Stepwise mutation of a nanobody against a FimD/PapC C-terminal domain

The target is the FimD/PapC C-terminal domain-containing protein of Citrobacter freundii.

Target sequence: MVPRDGAVVKVTFATQQGQSVFVTLRRSDNSFIPLGANILNEQGESVGAMGQAGRAFLRGIEQRGSLKVIWGSDAASYCDVSYQIPDAPAMIGKSIRLETLICQMPGAGK

Starting nanobody, numbered sequentially along the chain: EVQLVESGGGVVQPGGSLRLSCVASRIIFGPFARAWYRQTPGNQRDWLATIISFGLALYADSVKGRFTVSRDNAKNTVYLQMNSLRPEDTALYYCRDNQNGYWGQGTLVTVSS

Folding the sequences together gives this model.
Amino acid sequence: MVPRDGAVVKVTFATQQGQSVFVTLRRSDNSFIPLGANILNEQGESVGAMGQAGRAFLRGIEQRGSLKVIWGSDAASYCDVSYQIPDAPAMIGKSIRLETLICQMPGAGK
Amino acid sequence: EVQLVESGGGVVQPGGSLRLSCVASRIIFGPFARAWYRQTPGNQRDWLATIISFGLALYADSVKGRFTVSRDNAKNTVYLQMNSLRPEDTALYYCRDNQNGYWGQGTLVTVSS
């Protein structure tokens, strides 16, 4: 029995609660990542924002993947970071803690 | 609250092109991400492309080189240009506000040989 039209709010992709993660990010060019920079997954969904001291709390991320950290209005105001959550990760309370990761600036990684 | 309305779907022959539009009900300032997904019967919605407020575009491998996402901020509209269409591109196409998780109602694309 399918729901009748008009009442449909169907999300047919699996909506999973991803993992919650604390991480520290540093830019590869030794510049600061601005406070409040938006952190996106590979599909461009926001998973968190940069906090102070390069720290971020991320929600809904997969076991491994890439993130795009974006802080400005021009095409060079972002960096990319790869991550993998280990099988037995360090924890802070109920959240995973990852080691510091390097966020690679566009065009600078020759 | 933002409402999204897709348009531009229709029937095309293989190798043809269509341009879909997604209009948001309110102008959104600041960084936003708008995405396109598609769904075939019995399957989950597949992500296709995302455009971010400064024009950076992200694509699924399955559509790179054939599909282009773009935007017109003055009209609060995002487009999906679909070229070299194939029968497997037949689907209901959805626009999504990836910042807030809102979905449009979808527009049907049929590629029929």

All structures and effects on binding described here are computer predictions, not laboratory measurements.

Round 1 introduces L58E, which ranks worse than the starting design. L58, in CDR2, lies at the edge of contact with target E42, Q43, G44 and K68, and the variant cannot be placed reliably. A carboxylate so near target E42 may be repelled. The starting design remains the incumbent.

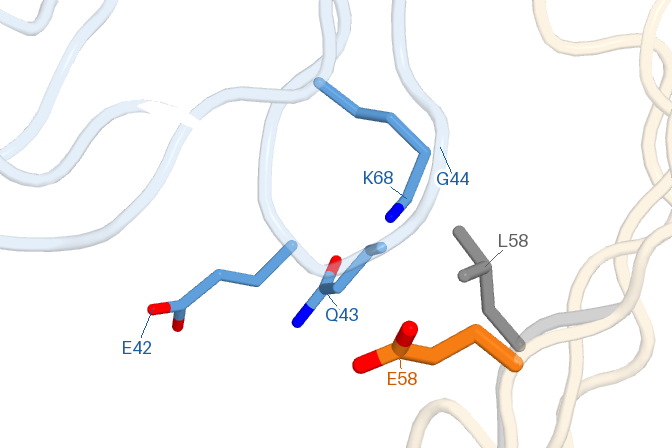
L58E laid onto the earlier pose beside target E42, Q43, G44 and K68, with the old side chain gray, the new one orange and target residues blue. In every panel, a dashed line is a polar contact in that particular model; the text counts only contacts that most of the models share.

In round 2, R96H lowers computed binding and is dropped. R96, in CDR3, only grazes target E45, but with histidine the binding mode becomes uncertain. The shorter, mostly neutral side chain probably complements that acid less well.

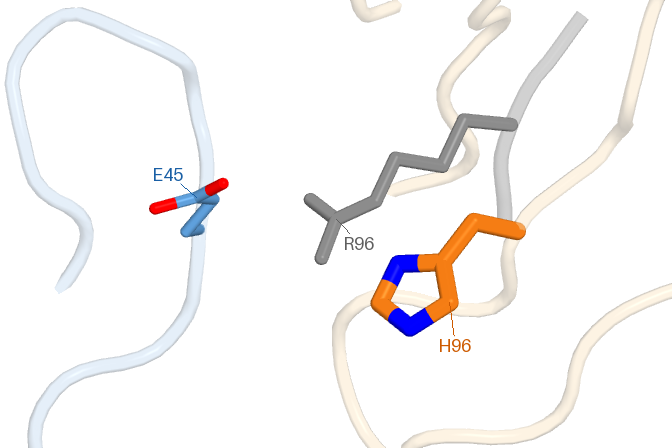
R96H near target E45.

Round 3 tests A33P, which is predicted to stabilize the complex greatly. In CDR1, alanine skims target G44, whereas proline rests against target L40. The pose shifts and further contacts form: binder L56 meets target Y78, binder N98 makes a backbone-to-backbone hydrogen bond with target S46, and binder Q99 hydrogen-bonds to target N38. The proline ring plausibly supplies a nonpolar surface for the leucine while restraining the backbone. This variant becomes the incumbent.

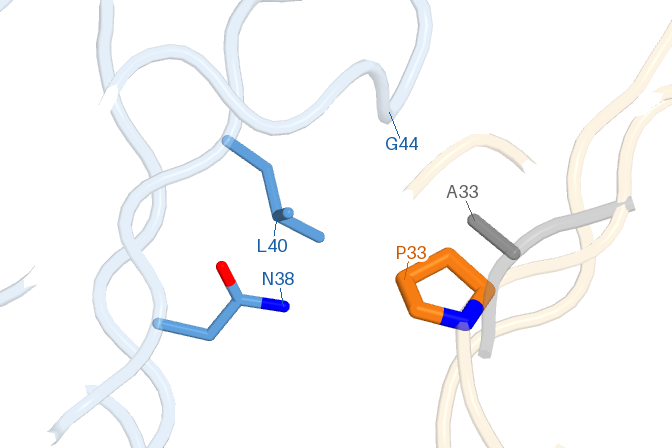
A33P with target N38, L40 and G44.

With Q99F in round 4, computed binding falls sharply. The CDR3 glutamine hydrogen-bonds to target N38 and S46, which a phenyl ring cannot do, and no dependable pose emerges. Q99 is retained.

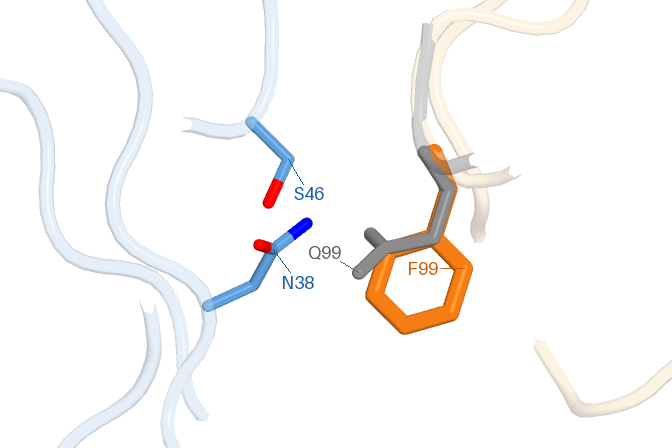
Q99F with target N38 and S46.

Round 5 combines G30N+P31I+P33A and ranks worse, leaving the incumbent in place. CDR1 positions 30 and 31 have no lasting target contact before or after, while restoring alanine trades the contact with target L40 for a marginal one with G44. In the shifted pose, binder F32 gains target N38, but L56 loses target Y78 and Q99 loses its bond to target N38. This undoes much of round 3, suggesting that the missing proline is responsible, although it is not the only change.

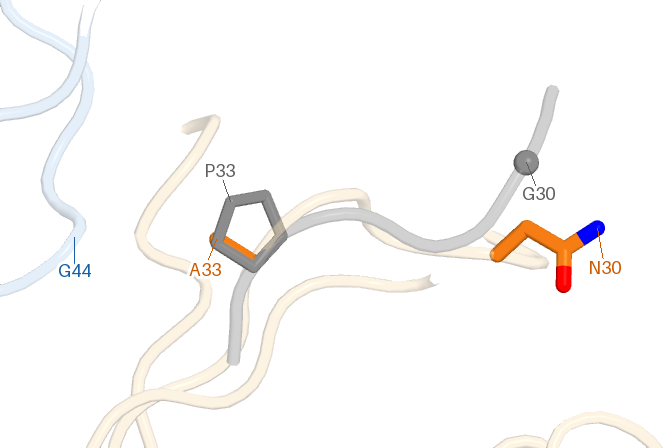
P33A and G30N near target G44, with the old binder laid onto the new pose.

P31I+S53T+G55R, in round 6, raises computed binding and is carried forward. Position 31, previously unengaged, now lies against target I70, W71 and G72 and forms a backbone hydrogen bond to target N38. In CDR2, S53 merely brushed target I70 and G72, whereas T53 sits against target S73. R55 comes just within reach of target S73, D74 and A75, where glycine had no steady contact. Isoleucine suits the largely nonpolar patch it covers, but the gain cannot be assigned to one mutation. The same isoleucine made no steady contact in round 5, so it may depend on P33 for its placement.

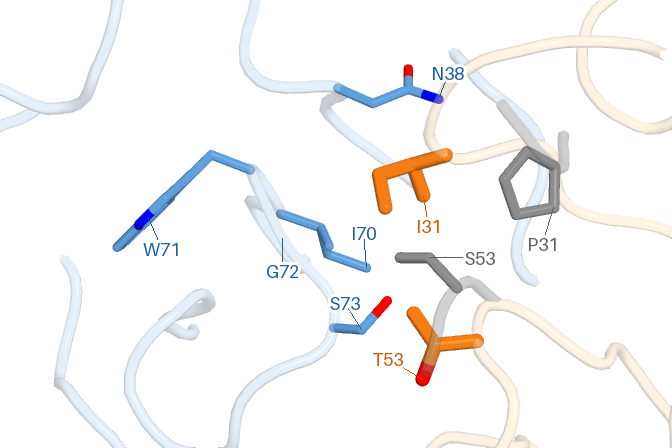
P31I and S53T with target N38, I70, W71, G72 and S73, the old binder laid onto the new pose.

Round 7 applies L56F+L58A+Q99E, which ranks far worse and is discarded. In the incumbent, L56 of CDR2 lies against target K68 and Y78, L58 borders target N41 to G44 and K68, and Q99 bonds to target N38 and S46. The variant has no trustworthy pose. A bulkier ring at 56, a smaller side chain at 58 and the loss of a hydrogen-bond donor at 99 could each contribute.

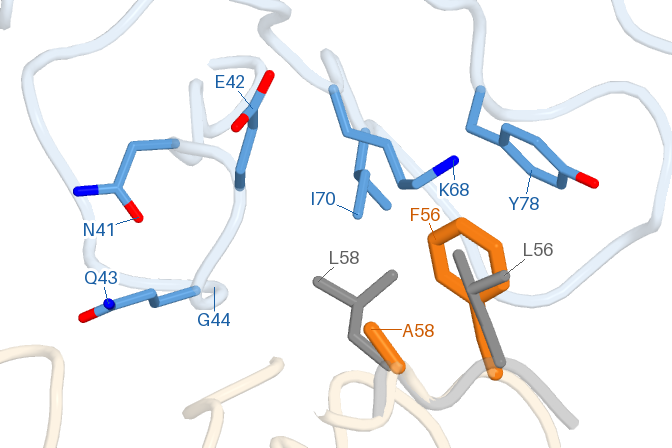
L56F and L58A laid onto the earlier pose, with target N41 to G44, K68, I70 and Y78.

In round 8, P33V+R55T+L56I is predicted to destabilize the complex severely, and the incumbent stands. The mutations replace the partners of target L40 (P33) and of target K68 and Y78 (L56), along with the peripheral R55, and the binder can no longer be positioned with confidence. Valine and isoleucine are still nonpolar, hinting that shape matters as well, but the three effects are not separable.

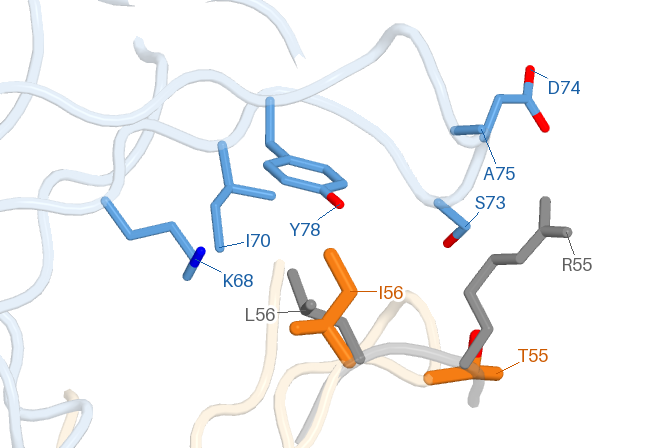
L56I and R55T laid onto the earlier pose, with target K68, I70, S73, D74, A75 and Y78.

Computed binding goes up in round 9 with R34I+F54E, the new incumbent. Position 34, in CDR1, makes no steady target contact as either residue. Position 54, in CDR2, gives up a faint contact with target S73, and binder I31 loses its backbone hydrogen bond to target N38. The contacts do not explain the improvement.

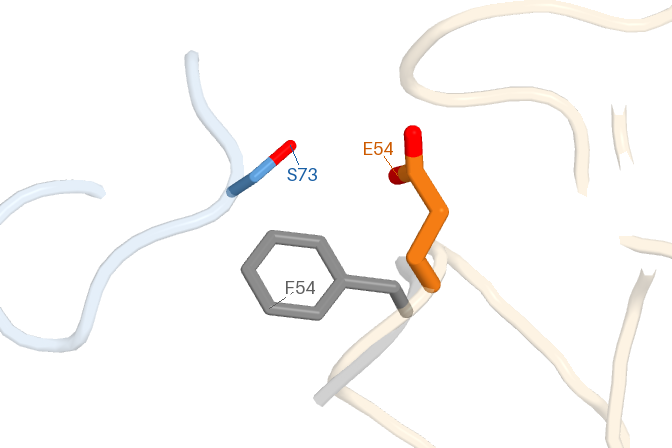
F54E near target S73.

Round 10 makes the single mutation I52W, which ranks far worse. The CDR2 isoleucine contacts target L40, and tryptophan keeps that contact while adding target K68 and I70. Touching more of the target is therefore no guarantee of a better design, and the indole may be too large to fit comfortably. I52 stays.

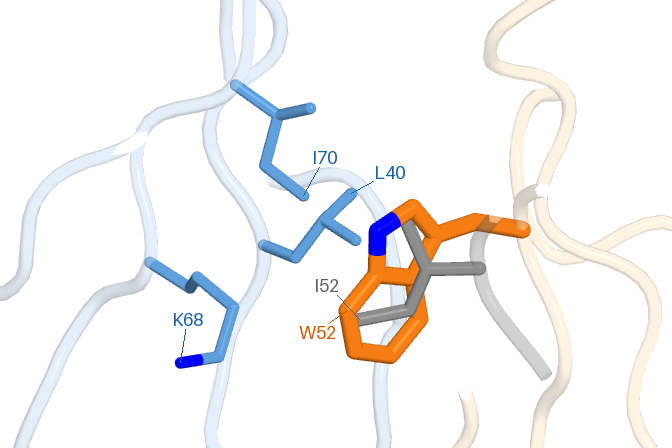
I52W with target L40, K68 and I70.

For P33T+L58Y+R96M in round 11, computed binding drops steeply and the variant is set aside. In the incumbent, R96 now forms a salt bridge with target E45, which neutral methionine cannot supply. Threonine also puts a hydroxyl where proline met target L40, and tyrosine adds bulk beside target N41 to G44. No reliable pose is found, and any of the three could be at fault.

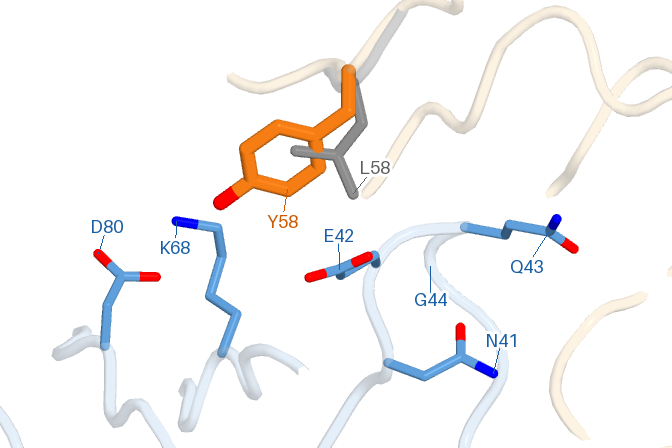
L58Y laid onto the earlier pose, with target N41 to G44, K68 and D80.

Round 12 pairs P33G+I52V, with a large predicted destabilization, and neither is kept. Glycine lets go of target L40 and only skims G44, while V52 holds target L40 and adds I70. The pose shifts, and binder F32 takes over target I70, W71 and G72 from I31. This rearrangement fits the idea that P33 holds CDR1 in register, though valine may also play a part.

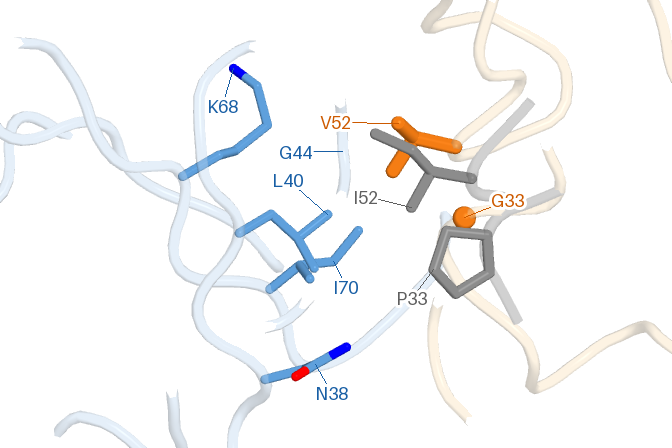
I52V and P33G with target N38, L40, G44, K68 and I70.

I31V+T53P+R55K ranks worse than the incumbent in round 13 and is not adopted. As the pose shifts, position 31 leaves target I70, W71 and G72, position 53 leaves target S73, and position 55 loses its light contact with target S73 and D74. Even with two conservative substitutions among the three, this whole flank disengages, possibly in part because valine has less reach.

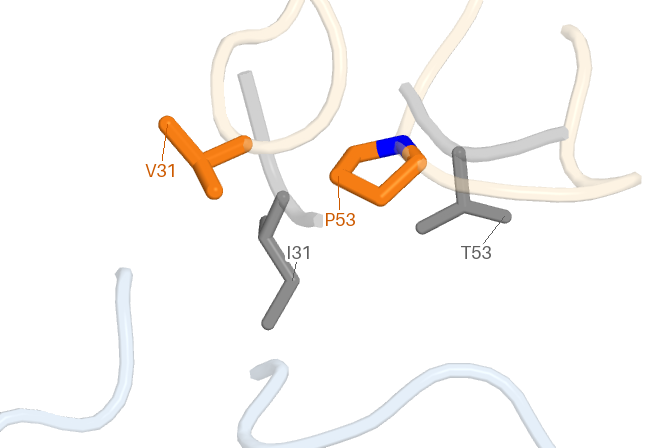
I31V and T53P, with the old binder laid onto the new pose and no target residue close enough to be drawn.

In round 14, P33I alone brings computed binding down. Isoleucine still meets target L40, but binder I31 loses target W71. A nonpolar contact at 33 thus appears insufficient without the compact shape or backbone restraint of proline, which is retained.

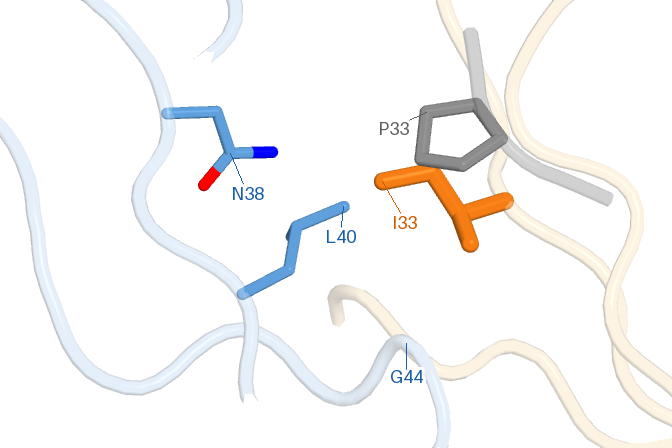
P33I with target N38, L40 and G44.

Round 15 tries I52P+N98L, which is predicted to destabilize the complex strongly and is rejected. I52 normally contacts target L40. N98, in CDR3, hydrogen-bonds to the backbone of target Q43 and G44, lies against G44 and E45, and pairs its own backbone with that of target S46. Leucine has no side-chain hydrogen bonds to offer, and proline may distort CDR2. Either could explain why the variant lacks a credible pose.

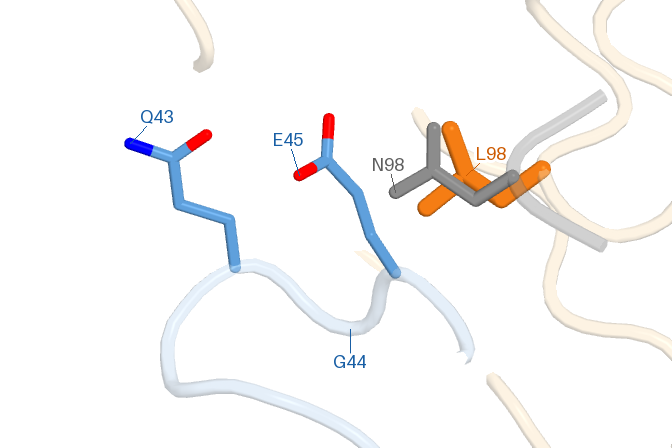
N98L with target Q43, G44 and E45.

In round 16, I31L+L56V+L58D ranks far worse, so the incumbent is unchanged. L31 keeps target G72 but loses I70 and W71, V56 keeps target Y78 but loses K68, and D58 retains only a glancing contact with target K68. Binder I52 picks up that lysine, evidently without compensating. Reduced nonpolar coverage and an acid near target E42 are both plausible causes.

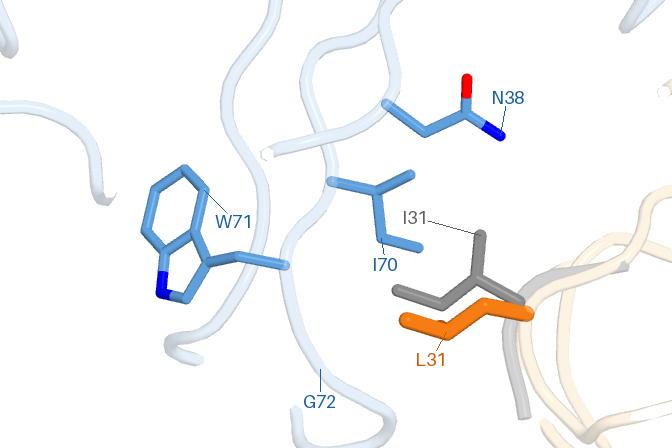
I31L with target N38, I70, W71 and G72.

The best design is the round 9 incumbent, carrying P31I+A33P+R34I+S53T+F54E+G55R. It ranks far better than the start, and its interface is predicted with confidence.

Final sequence: EVQLVESGGGVVQPGGSLRLSCVASRIIFGIFPIAWYRQTPGNQRDWLATIITERLALYADSVKGRFTVSRDNAKNTVYLQMNSLRPEDTALYYCRDNQNGYWGQGTLVTVSS

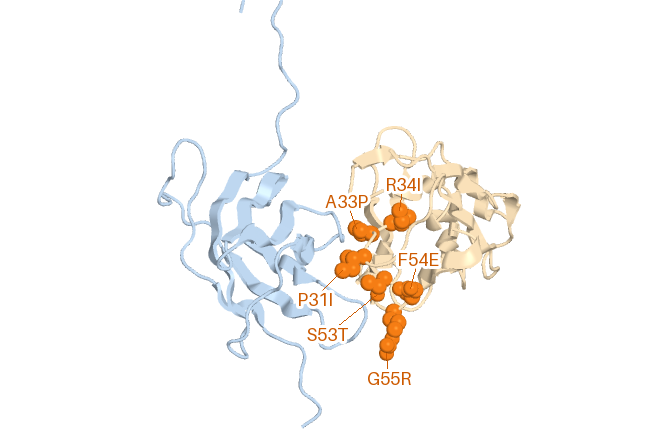
The final complex, with the target pale blue, the binder pale orange and side chains that differ from the start as orange spheres.

Against this target, the predictions favor closely fitted nonpolar side chains over the strand residues. Binder P33 and I52 cover target L40, I31 covers target I70 and the adjoining W71 and G72, and L56 lies against target K68 and Y78, with T53 meeting target S73 at the margin. Proline at 33 has the clearest support, since it gives a large gain by itself and every variant replacing it ranks worse.

Along the target loop from Q43 to S46, the predictions favor polar partners. Binder W47 in the framework and T50 in CDR2 hydrogen-bond to the backbone of target Q43. CDR3 supplies a positive charge at 96 for target E45, an amide at 98 for the loop backbone, and another at 99 for target N38 and S46.

The predictions disfavor tryptophan at 52, glutamate at 58 and the replacement of R96 or Q99 with side chains that cannot make their polar contacts. Changes to I31, L56 and N98 also fare poorly, even the conservative ones at 31 and 56, although these are seen only in combination with other mutations.